The nanobody covered a mixed surface on a nuclear transport factor 2 family protein from a Chloroflexota bacterium. The site spanned a helix bearing both charged and nonpolar side chains, a largely polar loop, and strands with exposed aliphatic and aromatic residues. All structures and binding effects described here were computed rather than measured.

Target sequence: MPIDEQELIDLQNDWMDAWQRQDRARLEVILAPEFTLTSARTDQLVDRAEWLRLLDAVKAESFAYSEFRIDVFGDAAVVRSRLTQVATVGDQRWDATFALTDVWIRRHGRWQVVARHSSNPPSQAFTD

Starting nanobody sequence: EVQLVESGGGLVQAGGSLRLSCVASGITKLSLLLAWYRQPPGNERDWVATIFLDGIKYADSVKGRFTVSRDNAKNTLYLQMNSLEPEDTATYYCWDSLNKIWGQGTLVTVSS

A model of the two together, with the target as the first chain:
Amino acid sequence: MPIDEQELIDLQNDWMDAWQRQDRARLEVILAPEFTLTSARTDQLVDRAEWLRLLDAVKAESFAYSEFRIDVFGDAAVVRSRLTQVATVGDQRWDATFALTDVWIRRHGRWQVVARHSSNPPSQAFTD
Amino acid sequence: EVQLVESGGGLVQAGGSLRLSCVASGITKLSLLLAWYRQPPGNERDWVATIFLDGIKYADSVKGRFTVSRDNAKNTLYLQMNSLEPEDTATYYCWDSLNKIWGQGTLVTVSS
Repeated sequence: MPIDEQELIDLQNDWMDAWQRQDRARLEVILAPEFTLTSARTDQLVDRAEWLRLLDAVKAESFAYSEFRIDVFGDAAVVRSRLTQVATVGDQRWDATFALTDVWIRRHGRWQVVARHSSNPPSQAFTD
Repeated sequence: EVQLVESGGGLVQAGGSLRLSCVASGITKLSLLLAWYRQPPGNERDWVATIFLDGIKYADSVKGRFTVSRDNAKNTLYLQMNSLEPEDTATYYCWDSLNKIWGQGTLVTVSS
């Protein structure tokens, strides 16, 4: 596996590990200042500050990535994956799988994520 | 200051339908984490449904009958209630989990 691809896989896991530990300082290193998120059911852009506020209401209990596909274009990369997460959201337990596309940019010798798109996998409903 | 105002409640016969709205003001866009709760007369507030990004989760008692949606252009959360039963009689509240704000509530009465 090329070095950049392994580094990006490690960063994907570091991101969710920091999210699970609620490590805001580490999340602010991994997330680019320009970070935005979109999803299949919202037509609004979620910015970095809004995404970080989710730490106040979401407690991730476990996660697992699978099906990594990584395309590196110099100092840009597109990472596709599946993420299964168990979390407490508000006062409810959520067990969900997401199909993810993440865009990373390398600046000043380090990768930061600049965008995430999240959707349901074609064969799985969210509402169960 | 962020405020949530529910509307669309009323009296409906069993088997009927209602659509509730929750309009958010004092913000430019809806919170990422919104929910519907209901309080039956003389009882505690019960969770109905949550919308979180593109995920929606429902209480077992309403699954298949109720549908949550959001319209970000109108800063509005909706609850479509179909096949209503007398047990659905309650004051319905919207809840913003991130800003920790309840709406004022809208009364739904389902008669047999």

Residues are numbered sequentially along each chain, not by an antibody convention. Each mutant was made from, and compared with, the working design, meaning the best up to that point.

## Mutant 1: F52D and D54S

In CDR2, F was changed to D at position 52 and D to S at position 54. F52 had packed against target L54, V58, V89 and W94, while D54 had met the target's S39–R41 segment through packing and hydrogen bonds. Predicted affinity fell sharply. D52 kept only W94, and S54 touched target F98 instead of its former partners. Placing a charge in a nonpolar patch and losing the loop hydrogen bonds could both have been costly.

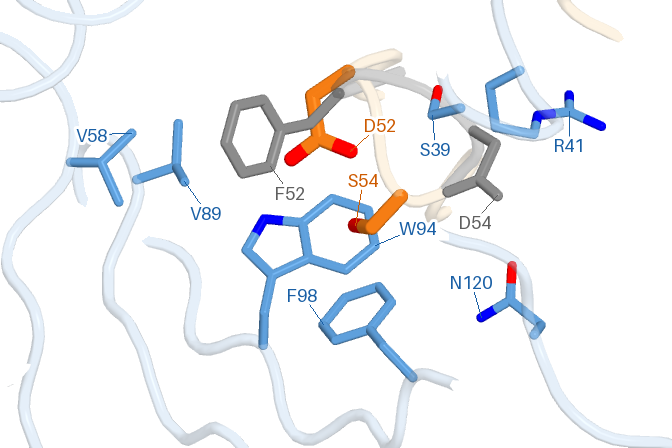
F52D and D54S near target S39, R41, V58, V89, W94 and F98, with old side chains gray, new ones orange and target residues blue. Only one of the repeated predictions is pictured each time, with dashes for its possible hydrogen bonds; only those that persist from model to model count as bonds in the text.

## Mutant 2: L32K

CDR1 residue L32, which lay against target V46, E50 and L54, was changed from L to K. The mutant was predicted to bind more weakly. Lysine retained V46 and L54, formed a salt bridge with E50 and hydrogen-bonded to target Q44. These bonds may not have repaid the cost of partly burying a charge close to the binder's own K29.

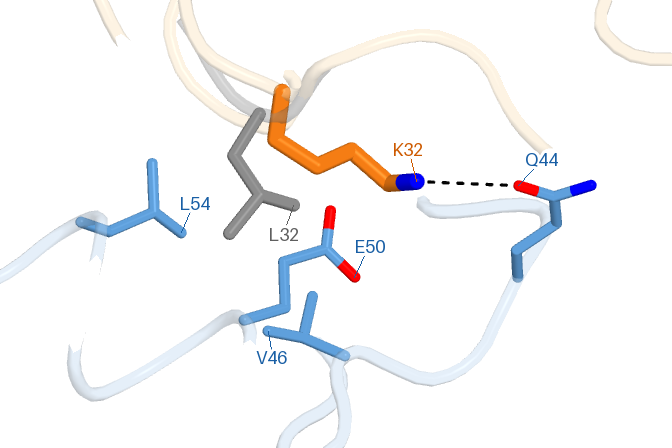
L32K beside target Q44, V46, E50 and L54.

## Mutant 3: I56V

The substitution of I to V at position 56 shortened a CDR2 side chain that rested on target R41. Predicted affinity was essentially unchanged. Valine only grazed target W94 and D128, and binder D54 gained a hydrogen bond to the R41 backbone. The original packing was apparently dispensable or easily offset.

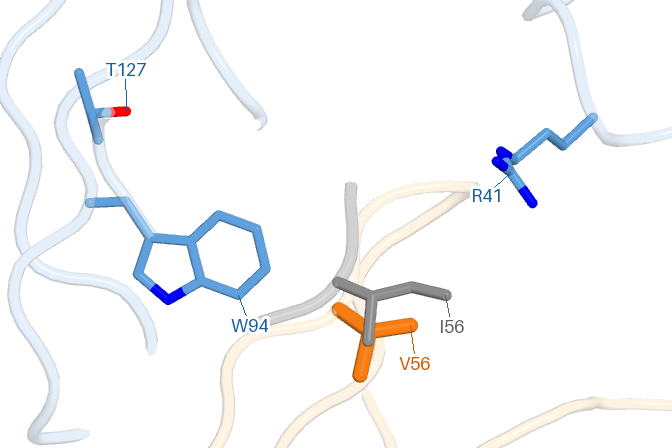
I56V with target R41, W94 and T127.

## Mutant 4: L98Y

In CDR3, L98 packed on target R53 and L54 and bonded to R53 through its backbone. Changing L to Y at position 98 brought a predicted loss. Tyrosine kept those contacts and added a hydrogen bond to the target's E50 backbone, but binder L32 lost its packing on E50 and F52 lost target V89. Accommodating the phenol may have disturbed the neighboring loops.

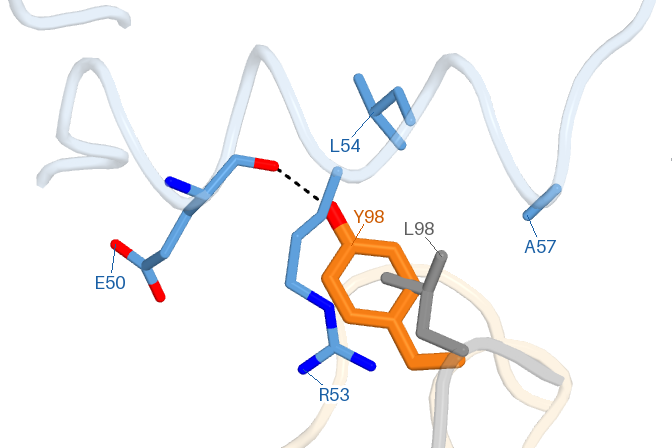
L98Y alongside target E50, R53, L54 and A57.

## Mutant 5: K29W

The next substitution was K to W at position 29 in CDR1. The lysine had packed on target Q44 and E50, forming a salt bridge with E50 and a hydrogen bond to the L45 backbone. The modelled interaction got weaker. Tryptophan touched only Q44, and its bulk evidently could not replace the polar contacts of a flexible, charged side chain.

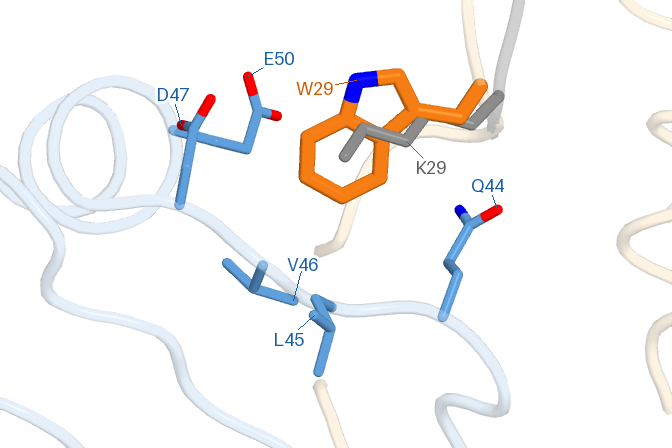
K29W near target Q44, L45, V46 and E50.

## Mutant 6: L32Y

The leucine contacting target V46, E50 and L54 was varied again, with L to Y at position 32. The mutant performed about equally in silico. Tyrosine preserved all that packing and hydrogen-bonded to the E50 backbone, while binder L98 slipped off target L54. The site seemed to have room for a ring without rewarding it.

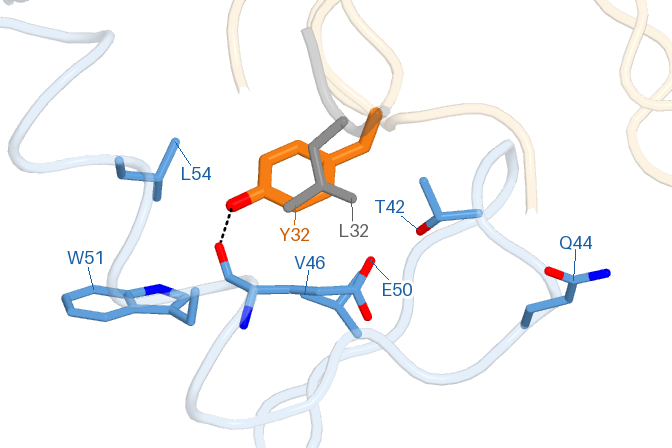
L32Y among target V46, E50, W51 and L54.

## Mutant 7: L32S

Changing L to S at position 32 removed most of the side chain that covered target V46, E50 and L54. Predicted affinity held steady. Serine bonded to E50 through both side chain and backbone, although binder K29 lost its salt bridge there. Neutral hydrogen bonding could apparently stand in for packing, and the salt bridge was not indispensable.

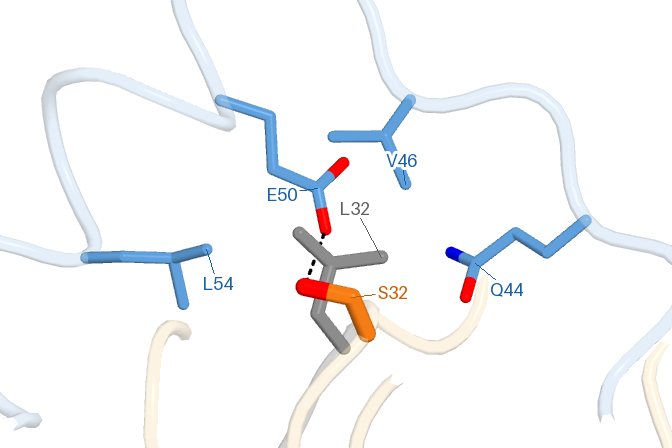
L32S with target Q44, V46, E50 and L54.

## Mutant 8: L33G

CDR1 residue L33 touched target V89. With L to G at position 33, the design underperformed in silico. Glycine made no lasting contact, and binder L98 shifted toward target A57, losing its packing and hydrogen bond with R53. The side chain at 33 probably helped support the adjacent CDR3 as well as touching the target.

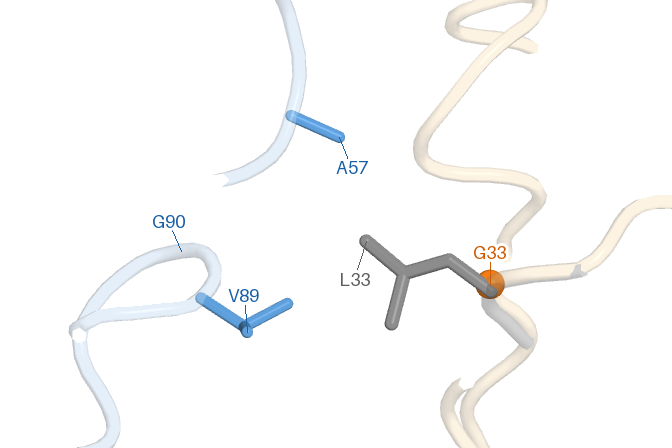
L33G near target A57, V89 and G90.

## Mutant 9: L53I

In CDR2, L was changed to I at position 53, where leucine had packed against target L37. The result was a predicted gain, and this mutant became the working design. Isoleucine packed on target T42 and hydrogen-bonded through its backbone to S39. Binder D54 also reached target W94, and framework R70 bonded to target Q44. Branching nearer the backbone may have seated CDR2 more favorably against the target loop.

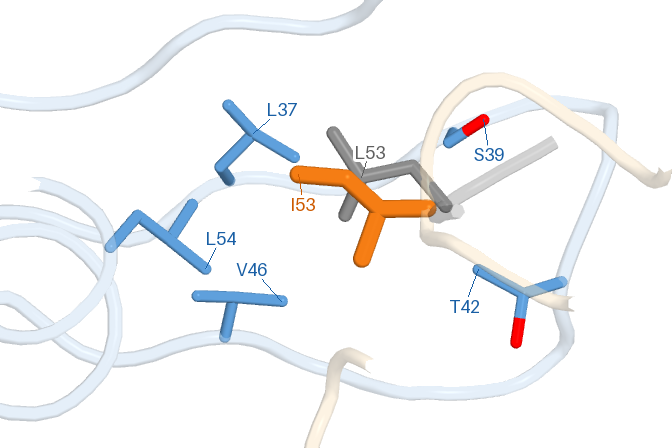
L53I beside target L37, S39, T42, V46 and L54.

## Mutant 10: L33M and I53Q

This mutant combined L to M at position 33 with I to Q at position 53. L33 had touched target V89, and I53 had engaged target S39 and T42. It was predicted to bind much more weakly. Methionine reached target A57, V58 and V89, but glutamine made only glancing contacts, and binder K29 and L32 stopped packing on target E50. A poorly satisfied amide was a plausible cause, although crowding by methionine could not be excluded.

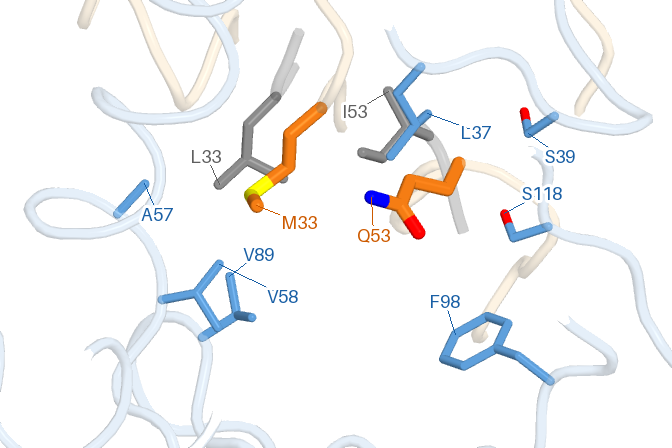
L33M and I53Q with target L37, S39, A57, V58 and V89.

## Mutant 11: G55M

G55 in CDR2 had only brushed target R41 and W94. When G was changed to M at position 55, predicted affinity rose, and the substitution joined I53 in the working design. Methionine packed on target W94 and F98. Binder D54 gained hydrogen bonds to target S39 and the A40 backbone, while the bonds from binder I53 to S39 and Y37 to target D91 disappeared. The flexible nonpolar chain probably filled unused space over the aromatic rings.

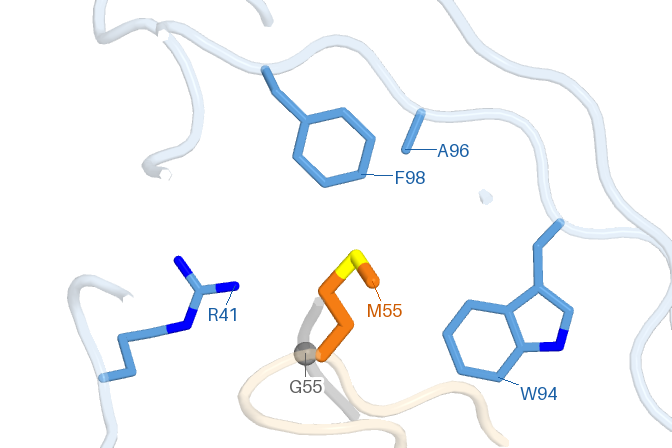
G55M near target R41, W94, A96 and F98.

## Mutant 12: L33V and F52L

Both side chains were made smaller, with L to V at position 33 and F to L at position 52. L33 had contacted target V89, and F52 had covered target L54, V58, V89 and W94. The pair outperformed the working design in silico and was carried forward. V33 now touched target A57, and L52 retained V58 and W94. Binder L98 moved from target L54 to D56 and A57, and binder K57 gained target Q92. Reduced bulk may have let the surfaces settle together, though neither substitution was tested alone.

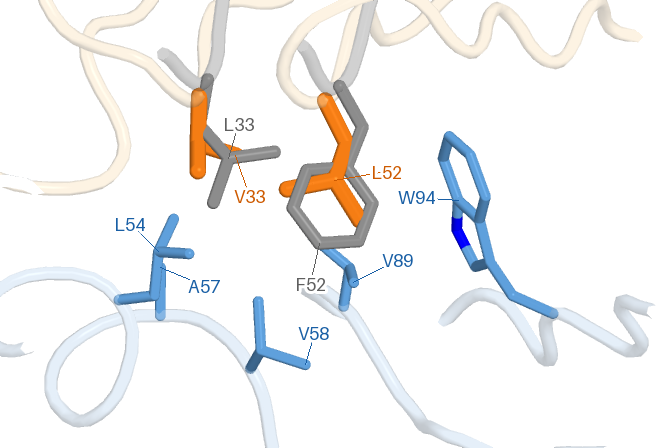
L33V and F52L among target L54, A57, V58, V89 and W94.

## Mutant 13: L52I and L98F

Here L was changed to I at position 52 and L to F at position 98. L52 had packed on target V58 and W94, and L98 on target R53, D56 and A57. No clear predicted change followed. Isoleucine traded V58 for V89, and phenylalanine traded D56 for L54 while keeping the backbone bond to R53. Both sites seemed tolerant of these nonpolar replacements, unless opposing effects cancelled.

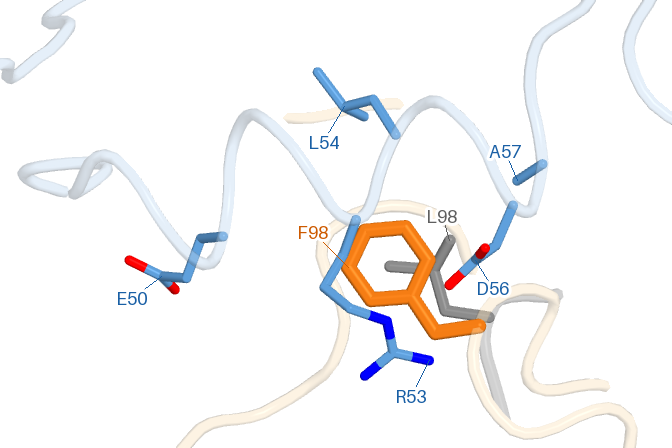
L98F against target E50, R53, L54, D56 and A57.

## Mutant 14: L32G and N99G

The substitutions were L to G at position 32 and N to G at position 99. L32 had covered target V46, E50 and L54, and N99 in CDR3 had hydrogen-bonded to target R53. The predicted loss was large. G32 scarcely reached L54, G99 had no persistent partner, and binder K29 lost its bond to the target's L45 backbone. Unlike serine at 32, glycine offered no polar side chain in compensation, and either glycine could have loosened its loop.

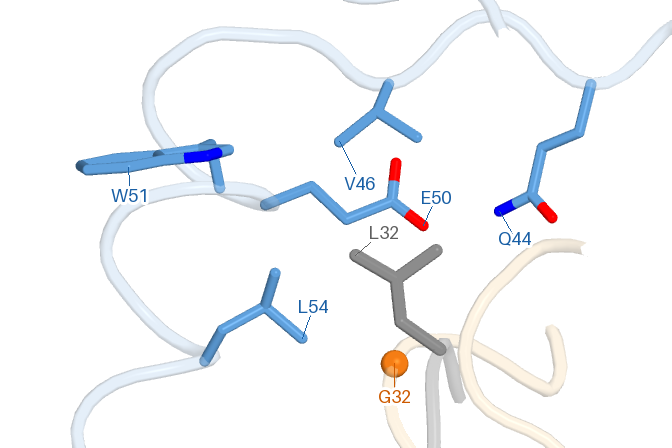
L32G with target Q44, V46, E50, W51 and L54.

## Mutant 15: L52R

Changing L to R at position 52 replaced the leucine that lay on target V58 and W94. Predicted affinity fell. Arginine kept both contacts and added a hydrogen bond to target Q85, so lost packing was not the explanation. More likely, stripping water from a charged group in this nonpolar patch cost more than the bond returned.

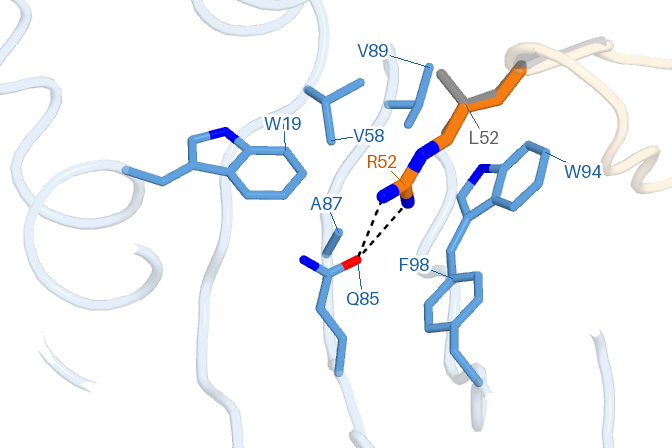
L52R near target V58, Q85, V89, W94 and F98.

## Mutant 16: V33K

V33, which touched target A57, was changed from V to K. The modelled interaction became far weaker. Lysine hydrogen-bonded to the A57 backbone and packed on target V89, while binder L98 lost target D56. Its long side chain and unpaired charge probably suited this nonpolar space poorly.

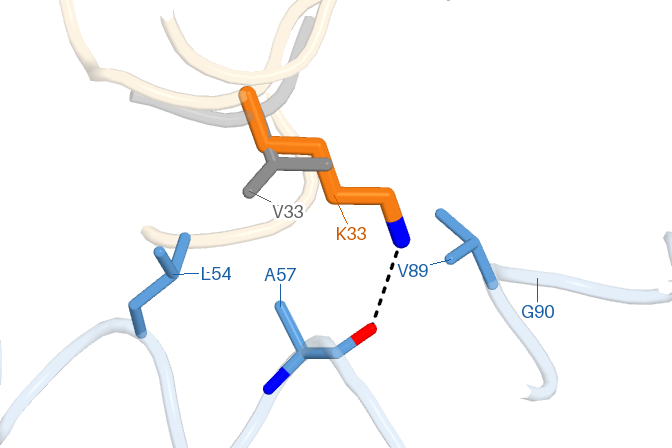
V33K beside target L54, A57, V89 and G90.

## Mutant 17: N99Q and K100R

CDR3 received N to Q at position 99 and K to R at position 100. N99 had hydrogen-bonded to target R53, and K100 to the backbone of target D56. Predicted binding stayed about the same. Both new residues merely grazed those partners, suggesting that the hydrogen bonds, perhaps easily replaced by water, contributed little.

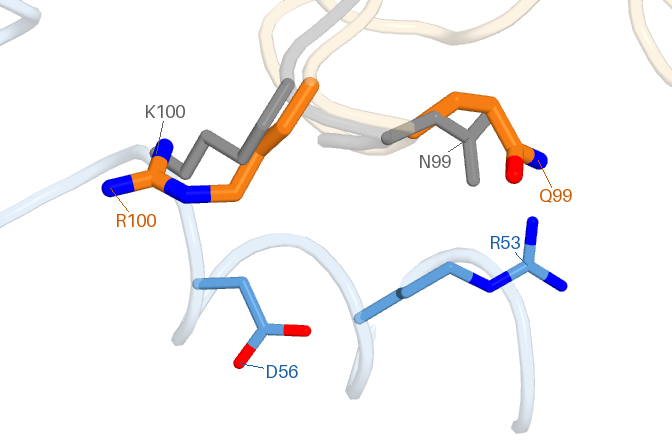
N99Q and K100R near target R53 and D56.

## Mutant 18: K57I and Y58I

In CDR2, K was changed to I at position 57 and Y to I at position 58. K57 had packed on target Q92 and W94 and bonded to the R93 backbone, whereas Y58 had no regular target contact. The mutant underperformed in silico. I57 kept only W94, and I58 brushed target D128. Losing the reach and hydrogen bond of lysine was the likeliest cause, but removing tyrosine could have mattered too.

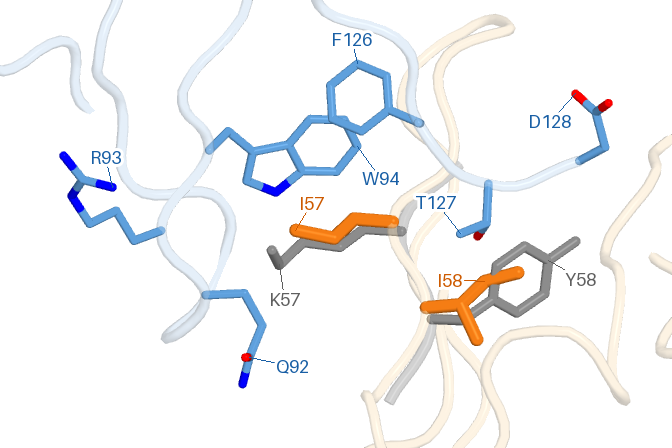
K57I and Y58I with target Q92, R93, W94 and D128.

## The resulting design

Mutant 12 was the best design overall, carrying L33V, F52L, L53I and G55M. It was predicted to bind far more tightly than the starting nanobody, with a confidently modelled interface.

Final sequence: EVQLVESGGGLVQAGGSLRLSCVASGITKLSLVLAWYRQPPGNERDWVATILIDMIKYADSVKGRFTVSRDNAKNTLYLQMNSLEPEDTATYYCWDSLNKIWGQGTLVTVSS

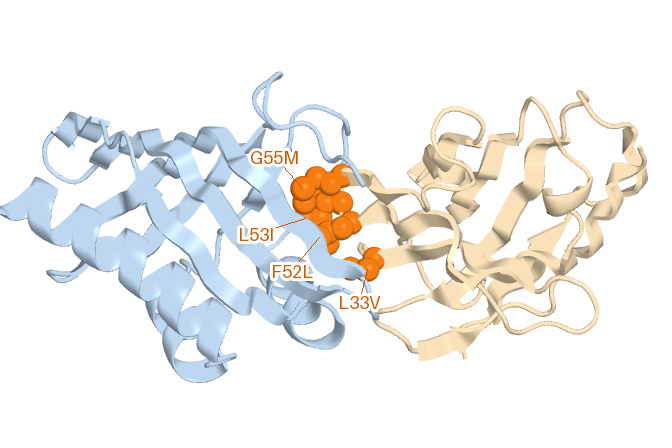
The final complex, with the target pale blue, the binder pale orange and side chains that differ from the start as orange spheres.

## What the target wanted

The predictions favored a nonpolar center over target A57, V58, W94 and F98, supplied by compact aliphatic residues at binder positions 33 and 52 and methionine at 55. Isoleucine was preferred at 53, perhaps for shaping the loop, since it had no steady contact in the final model. Against the target helix, leucine served at 98 and 32, although 32 also accepted tyrosine or serine.

Around this center, the favored designs kept polar anchors: binder K29 at target L45 and E50, binder D54 along target S39–T42, and binder K57 at target Q92–W94. The evidence for the latter two came only from paired substitutions. Binder positions 56, 99 and 100 tolerated conservative changes.

The predictions argued against charges at binder positions 32, 33 and 52, even where they formed new bonds, and against tryptophan at 29, tyrosine at 98 and stripping contact residues to glycine. Against this target, matching the size and polarity of each site appeared to matter more than adding contacts.